# Side-chain substitutions in a minibinder designed against a Rrf2 family regulator

The starting design was a 64-residue minibinder whose two helices lay against a BadM/Rrf2 family transcriptional regulator from Natranaerobius. None of the binders described here was made or assayed, and every structure and binding effect is a prediction.

Target sequence: MKVSTRSKWALACSLYYAVNYSKEVIPLKTVSKALGISEKYLEQLSIPLKKADILASTRGTQGGYKLKYHPEKITVYQVLSSIEPIHFGEDASDQAGEKELLSVTSEFWDELSQDLIKQLNQITLDDLRNKYYQKSSQGLMYYI

Starting binder sequence: SEIAALKRELRAIEEAMERIPAELREMKKSGSMDKAEAQALQQQFLELARQKTSVELRLDELQQ

A model of the two together, with the target as the first chain:
């Protein structure tokens, strides 16, 4: 499996909205400043994130967004799969090679992909938000 | 109302979660940090994070 830079930023953007989960809408300009990436790039990410029901836009003053559901209801798989397919195998091609051998390796890649999907579906944005809280408090404790 | 009370509680939780890291920074600067006291503040911070999730879910339930 290949995880693109686009997918990594989509997860970071979604986590930002999870850390700041409230009933308030956050404009992409605020996220752009916090993450250090262009607002135009975030606009491109917001399209698939909205389509996948990760973000919701509200009618209002600056085209802001919020998470559509509580962070506990949104999995990492949902975020990553909104950007790109999650799989290890790349070709279901009509290869002329030995079918039994290639079938075995194809099944192996499919099974590995399904195992990864199961793991990604067990991790929520709330889990990552709690890890962020833990890291923040540990960083302060380390200097004591 | 229950929603208004929960919103007040959520703001109080968030305010406390902002204060605890600041308090830990001040204790380190002053050189007065007791290891046990710092660990208690960290545990309090993480407990507040759990309470935040609970209150958020309750608010979402009531506002559907």
């Amino acid at each position: 499996m290949k995880v693109s830079t686009r997918s990594k930023w989509a997860l970071a953007c979604s986590l930002y909205y999870a850390v700041n989960y409230s009933k308030e809408v956050i404009p992409l300009k605020t996220v752009s400043k916090a993450l250090g990436i262009s607002e135009k790039y975030l606009e491109q990410l917001s399209i698939p994130l909205k389509k996948a029901d990760i973000l919701a836009s509200t009618r209002g003053t600056q085209g802001g967004y919020k998470l559509k559901y509580h962070p506990e209801k949104i999995t990492v798989y949902q975020v990553l799969s909104s950007i790109e397919p999650i799989h290890f195998g790349e070709d279901a091609s009509d290869q002329a090679g030995e079918k039994e051998l290639l079938s075995v390796t194809s099944e192996f890649w499919d099974e590995l992909s399904q195992d990864l999907i199961k793991q990604l579906n067990q991790i929520t944005l709330d889990d990552l938000r709690n890890k962020y809280y833990q890291k923040s408090s540990q960083g302060l404790m380390y200097y004591i | 109302s229950e929603i208004a009370a929960l919103k007040r509680e959520l703001r109080a939780i968030e305010e406390a979660m902002e204060r605890i890291p600041a308090e830990l920074r001040e204790m380190k600067k002053s050189g007065s940090m007791d290891k046990a006291e710092a660990q208690a503040l960290q545990q309090q911070f993480l407990e507040l994070a759990r309470q935040k999730t609970s209150v958020e879910l309750r608010l979402d339930e009531l506002q559907q």

The binder's second helix ran along the target helix spanning Asp126 to Leu140. Its Phe45, Leu46 and Ala49 gathered around the target's Tyr133, while Thr53, Glu56, Leu57 and Asp60 met a more polar patch formed by the target's Tyr21, His70, Glu72, Asp126 and Arg129. From the first helix, Pro21, Leu24 and Arg25 covered the target's Leu140. Each round altered the running best, the most favorable design up to that point, and was compared with it.

## 1. Thr53 to Ser

Once Thr53 was changed to Ser, the predicted interaction with the target strengthened, and the variant became the running best. In the second helix, threonine had hydrogen-bonded to the target's Asp126 and Arg129, whereas serine kept only the bond to Asp126. A lost bond does not explain a gain, but removing the methyl group may have eased a tight fit.

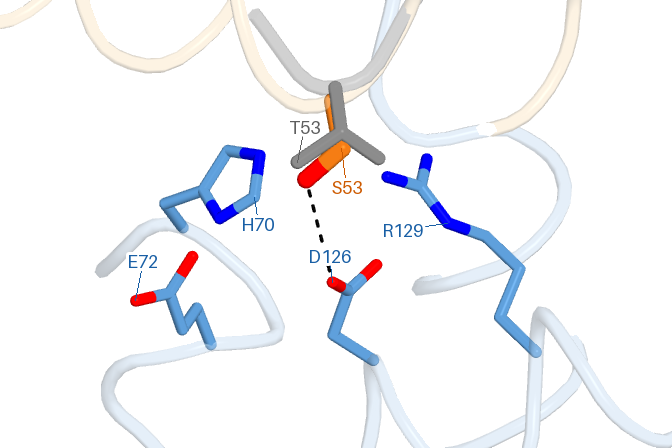
Thr53 to Ser beside the target's His70, Glu72, Asp126 and Arg129, with the old side chain in gray, the new in orange and target residues in blue. Dashes in these pictures mark polar contacts in a single prediction; some don't hold up in repeat predictions, and the text doesn't count them.

## 2. Glu56 to Lys

Following the substitution of Glu56 to Lys, the target was predicted to be bound less well, so glutamate stayed. It had rested against the target's Tyr21 and His70, hydrogen-bonded to His70 and formed a salt bridge with Arg129. Lysine paired instead with the target's Glu72, in a different binding pose. Reversing the charge probably made the original site beside Arg129 unfavorable.

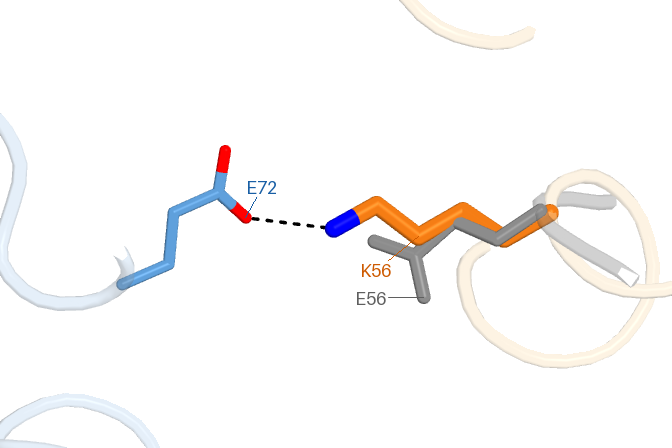
Glu56 to Lys with the target's Glu72, the old binder superimposed on the new pose.

## 3. Pro21 to Leu

The substitution of Pro21 to Leu improved modelled binding and was carried forward. From the first helix, proline had touched only the target's Leu140, while leucine also reached Ser137. Nearby, the binder's Lys28 gained a hydrogen bond to the backbone of the target's Gly139, and Met33 replaced it against the target's Tyr143. Leucine plausibly offered both more nonpolar surface and a more regular helix.

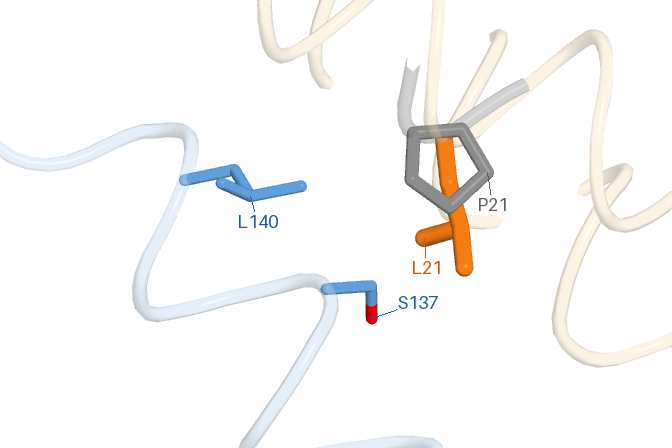
Pro21 to Leu with the target's Ser137 and Leu140.

## 4. Arg25 to Glu and Gln42 to His

According to the model, Arg25 to Glu together with Gln42 to His probably lowered affinity, and neither was kept. Position 25 still lay against the target's Leu140. In the second helix, histidine preserved glutamine's contacts with the target's Ser137 and Met141 and added Gln134 and Gln138. However, the binder's Leu46 left the target's Tyr133, and Lys28 lost its backbone partner. The cost could not be assigned to either substitution alone.

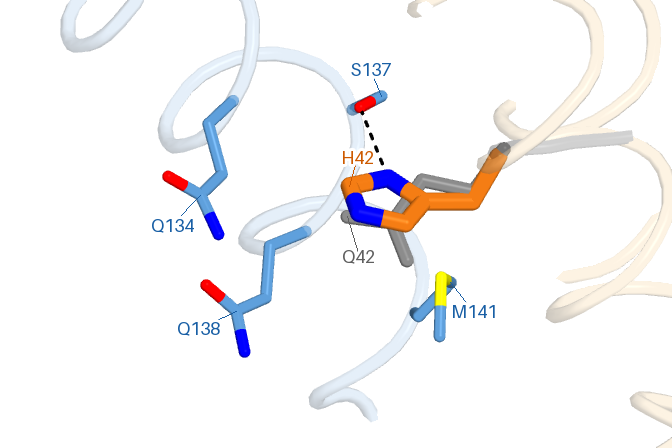
Gln42 to His with the target's Gln134, Ser137, Gln138 and Met141.

## 5. Lys52 to Arg and Glu56 to Gln

With Lys52 changed to Arg and Glu56 to Gln, the computed interaction weakened, and the pair was dropped. Arginine, like lysine, hydrogen-bonded to the target's Tyr133 while sitting near the like charge of Arg129. Glutamine hydrogen-bonded to the target's Arg129 and Tyr21 backbone, but gave up the salt bridge and the contact with His70. Losing the acid may have left the neighboring positive charges uncompensated, although the two substitutions were not separated.

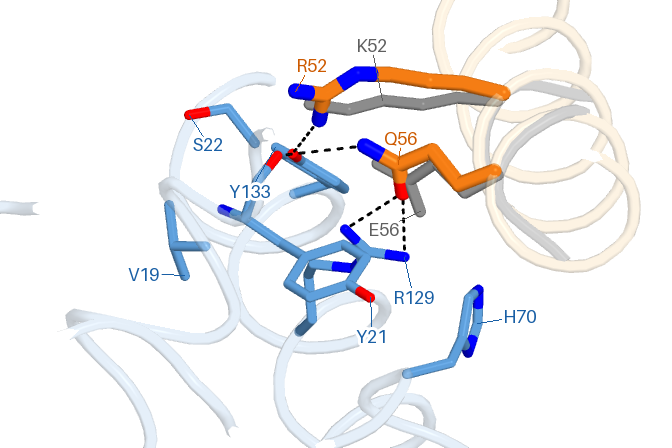
Glu56 to Gln and Lys52 to Arg with the target's Val19, Tyr21, Ser22, His70, Arg129 and Tyr133.

## 6. Ser53 to Tyr

After the substitution of Ser53 to Tyr, the design was expected to bind far worse than the running best, and serine was retained. Serine had hydrogen-bonded to the target's Asp126, but the tyrosine variant could not be placed reliably on the target. Taken with the preference for serine over threonine, this suggested little room at the site.

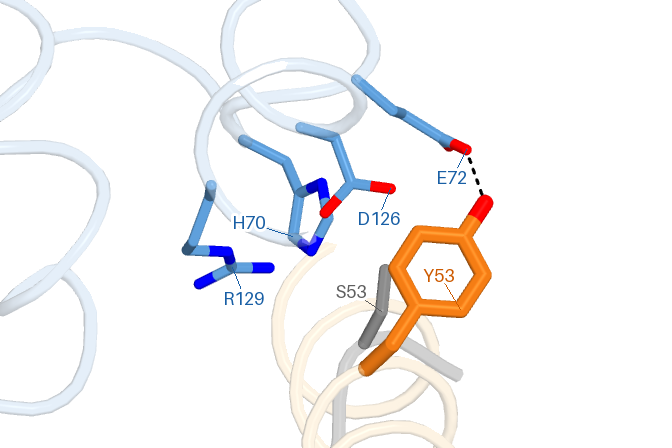
Ser53 to Tyr with the target's His70, Glu72, Asp126 and Arg129.

## 7. Leu21 to Asn and Leu46 to Val

The combination of Leu21 to Asn and Leu46 to Val sharply worsened predicted binding and was discarded. Asparagine only grazed the target's Ser137 and Leu140, which leucine had covered, and the binder's Arg25 and Lys28 also came away from Leu140. The shorter valine kept the target's Gln134 but no longer reached Tyr133. Both helices thus lost nonpolar contact, and either loss could have mattered.

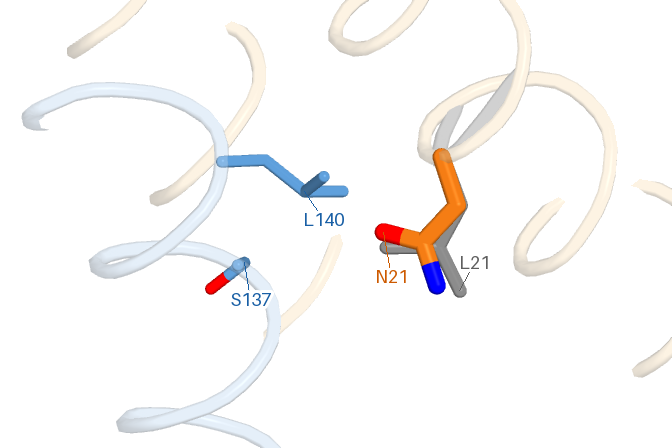
Leu21 to Asn with the target's Ser137 and Leu140.

## 8. Glu14 to Lys and Ala38 to Ser

In the model, Glu14 to Lys with Ala38 to Ser greatly reduced affinity, and the running best stood. Glutamate, in the first helix, had only brushed the target's Ser22, while alanine, in the second, had lain against Met141. The variant had no dependable pose, so the effect of reversing a charge could not be distinguished from that of placing a hydroxyl beside methionine.

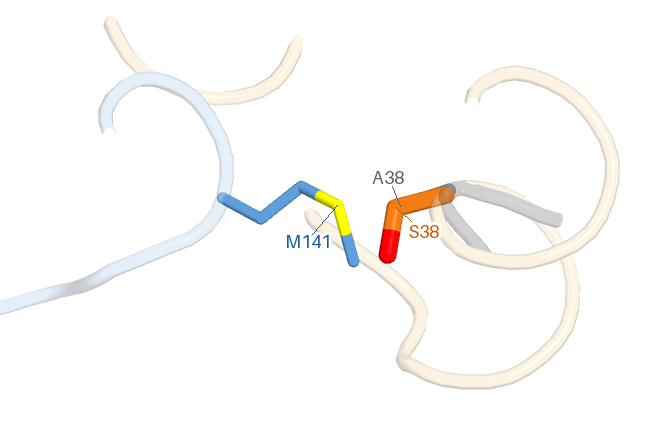
Ala38 to Ser with the target's Met141, the variant superimposed on the earlier design's pose.

## 9. Met17 to Lys and Met33 to Ile

Once Met17 became Lys and Met33 became Ile, the predicted interaction was severely undermined, and both methionines were kept. Met17 had leaned on the target's Tyr133, which lysine scarcely reached. Met33, in the binder's loop, had contacted the target's Met141 and Tyr143 and formed a backbone hydrogen bond with the latter, whereas isoleucine made no lasting contact. The binder's Lys52 also lost its bond to Tyr133. Flexible, nonpolar side chains may suit both sites, though neither was examined alone.

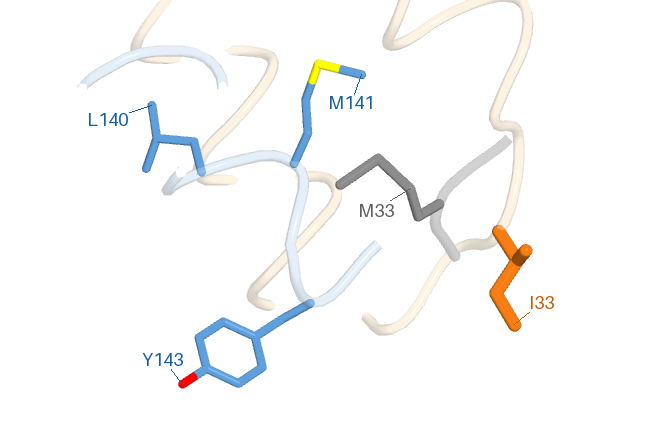
Met33 to Ile with the target's Leu140, Met141 and Tyr143.

## 10. Met27 to Ile and Phe45 to Leu

Following Met27 to Ile and Phe45 to Leu, the target was predicted to be bound far less well, and the variant was set aside. Met27, in the first helix, had made no persistent target contact, whereas Phe45 had lain across the target's Tyr133 and Ser137. No reliable pose emerged. The lost ring was the likelier cause, but this pair could not establish that.

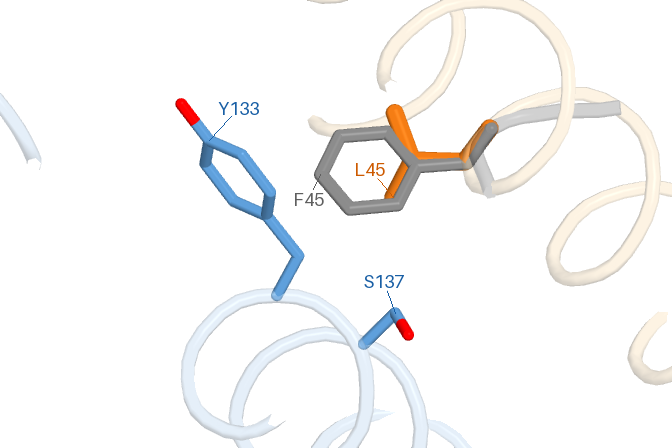
Phe45 to Leu with the target's Tyr133 and Ser137, the variant superimposed on the earlier design's pose.

## 11. Lys28 to Arg

The substitution of Lys28 to Arg left modelled binding about the same, and lysine remained. Arginine kept the contact with the target's Leu140 but lacked the hydrogen bond to the Gly139 backbone. That bond therefore appeared dispensable, at least when another long, basic side chain occupied this part of the first helix.

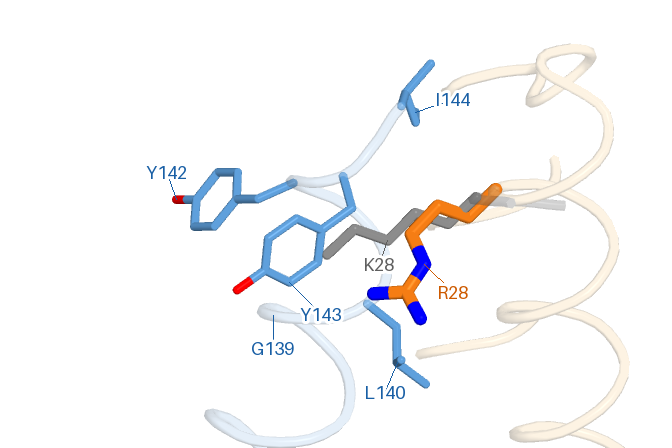
Lys28 to Arg with the target's Gly139, Leu140, Tyr142, Tyr143 and Ile144.

## 12. Gln42 to Asn

By the model's estimate, Gln42 to Asn probably lowered affinity, so it was not adopted. Both amides hydrogen-bonded to the target's Ser137 and touched Met141. Elsewhere, the binder's Leu24 gained contact with Ser137 and Met33 lost the target's Tyr143. These contacts did not clearly explain the decline, though asparagine is shorter and generally less suited to a helix.

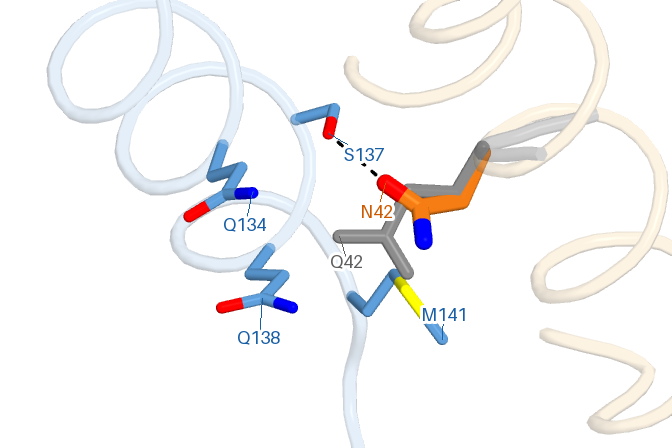
Gln42 to Asn with the target's Gln134, Ser137, Gln138 and Met141.

## 13. Glu26 to Asp and Ala49 to Gly

When Glu26 was changed to Asp and Ala49 to Gly, the computed interaction strengthened, and both entered the running best. Neither acid at position 26, in the first helix, held any steady contact with the target. Alanine had pressed against the target's Tyr133, while glycine only skimmed Asn130 and Tyr133. Removing the methyl group might have let the helices settle together, but the contacts did not show why the pair helped or which substitution was responsible.

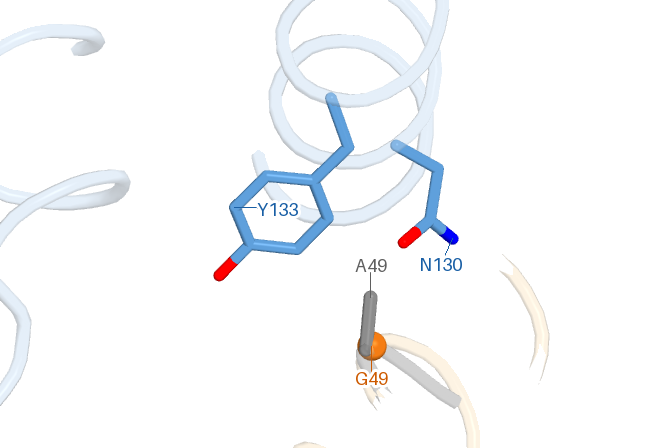
Ala49 to Gly with the target's Asn130 and Tyr133.

## 14. Leu46 to Asn

After Leu46 to Asn, the binder was expected to hold the target far more weakly than the running best, and leucine stayed. Like valine earlier, asparagine touched the target's Gln134 but lost Tyr133. The binder's Gln42 also lost its hydrogen bonds to the target's Ser137 and Gln134 backbone. Position 46 appeared to need a nonpolar side chain long enough to reach the tyrosine ring.

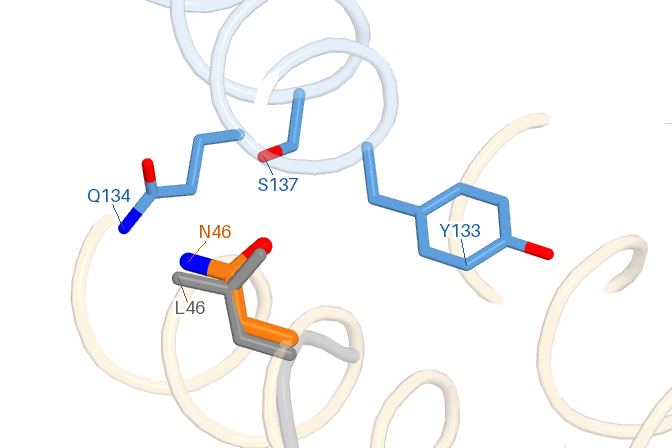
Leu46 to Asn with the target's Tyr133, Gln134 and Ser137.

## 15. Glu56 to His

The substitution of Glu56 to His made predicted binding much worse and was rejected. Histidine remained against the target's Tyr21 but lost the hydrogen bond to His70 and the salt bridge with Arg129. The binder's Ser53 picked up bonds to both residues, evidently without compensating, and Lys52 released the target's Tyr133. Together with the lysine and glutamine variants, this pointed to a need for negative charge here.

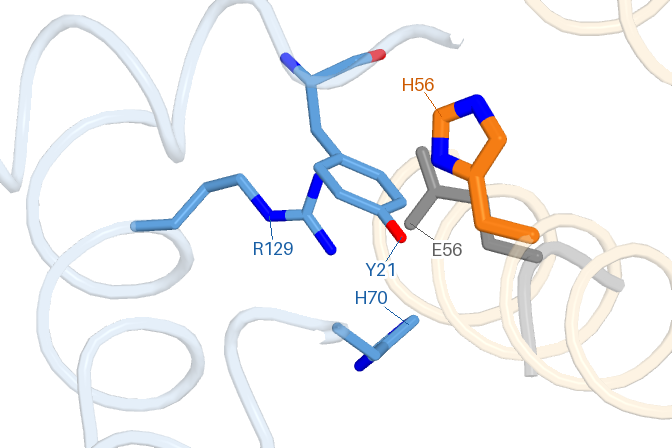
Glu56 to His with the target's Tyr21, His70 and Arg129.

## 16. Lys35 to Arg

According to the model, Lys35 to Arg probably left affinity unaltered, and it was not carried forward. Lysine, near the start of the second helix, had made only glancing contact with the target's Ile144, and arginine made none consistently. So peripheral a position presumably had little to gain or lose from an exchange of basic residues.

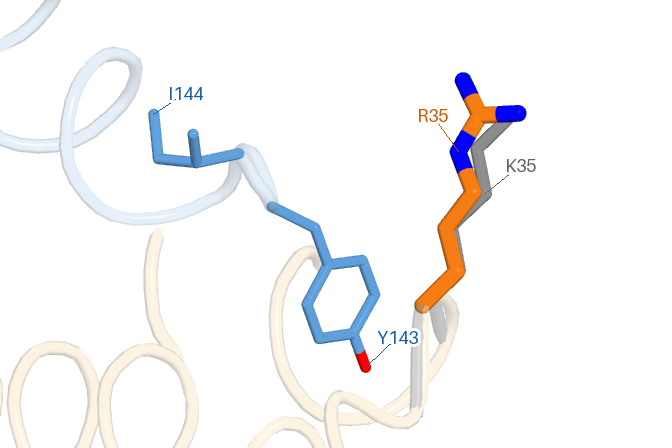
Lys35 to Arg with the target's Tyr143 and Ile144.

## 17. Phe45 to Leu

Once Phe45 alone was changed to Leu, the modelled interaction was greatly weakened, and phenylalanine was retained. Leucine still met the target's Tyr133 but not Ser137, and the binder's Leu21 lost both Ser137 and Leu140. The broad ring thus seemed to support the seating of both helices. This substitution could by itself have accounted for the decline in round 10.

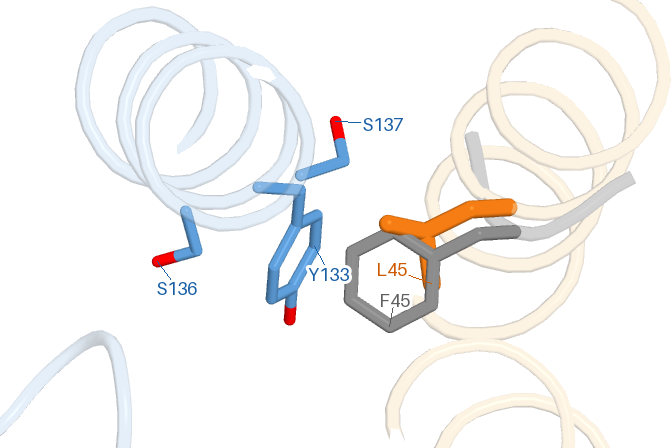
Phe45 to Leu with the target's Tyr133, Ser136 and Ser137.

## 18. Gly49 to Val

Following Gly49 to Val, predicted binding fell far below that of the running best, which kept its glycine. Valine made firmer contact with the target's Tyr133, but the binder's Leu46 lost its own contact with that ring. Since alanine and glycine had both allowed Leu46 to reach it, the branched side chain probably acted as a wedge.

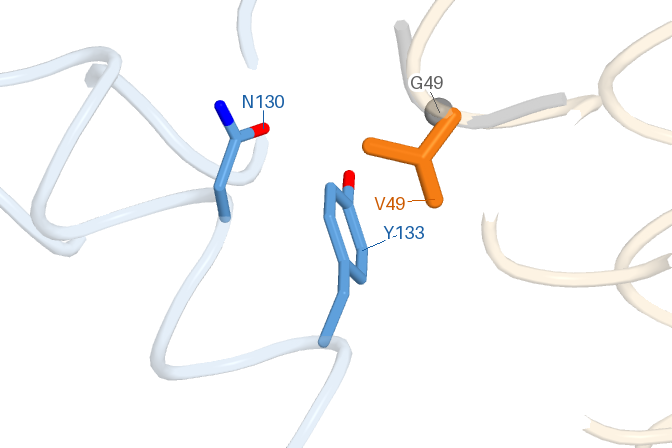
Gly49 to Val with the target's Asn130 and Tyr133.

## 19. Leu57 to Val

With the substitution of Leu57 to Val, computed binding held roughly level, and the running best was unchanged. Late in the second helix, leucine had rested on the target's His70, and valine touched both His70 and Glu72. This edge of the interface appeared to accept either aliphatic residue.

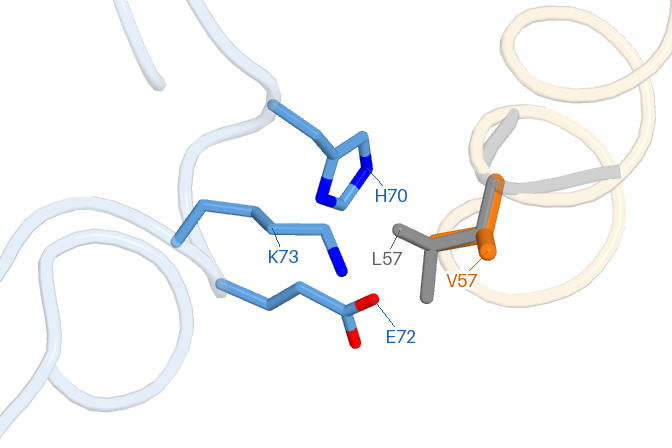
Leu57 to Val with the target's His70, Glu72 and Lys73.

## The best design and what the target favored

The best design emerged in round 13 and carried Pro21 to Leu, Glu26 to Asp, Ala49 to Gly and Thr53 to Ser. It was predicted to bind far better than the starting design, with a confidently modelled interface.

Final binder sequence: SEIAALKRELRAIEEAMERILAELRDMKKSGSMDKAEAQALQQQFLELGRQKSSVELRLDELQQ

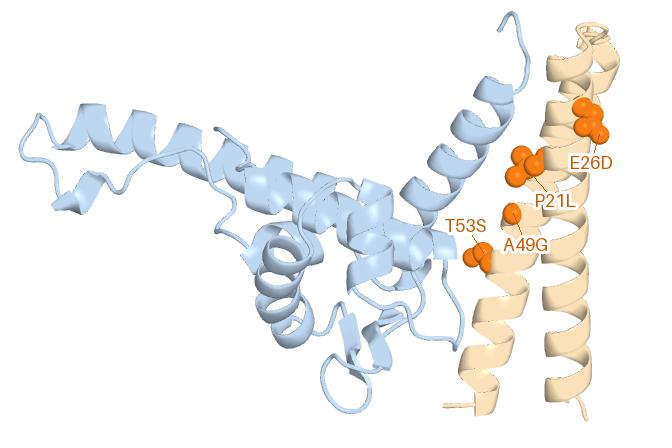
The final complex, with the target in pale blue, the binder in pale orange and side chains that differ from the start as orange spheres.

The predictions favored a nonpolar core around the target's Tyr133, Ser137 and Leu140, supplied by the binder's aromatic Phe45 and by Leu46 and Leu21. The binder's Met17, Met33 and Ala38 extended this surface to the target's Tyr133 and Met141, although their importance was suggested only by paired substitutions. Among polar residues, the model preferred glutamine at binder position 42, bonded to the target's Ser137, and glutamate at 56, engaging the target's His70 and Arg129.

Where the helices approached closely, the predictions favored small side chains: glycine or alanine at binder position 49, and serine at 53, facing the target's Asp126. Conservative changes at binder positions 28, 35 and 57 made little predicted difference. The changes to avoid were added bulk at 49 or 53, loss of the acid at 56, a shorter amide at 42, and smaller or more polar residues in the core, even when they brought new contacts elsewhere.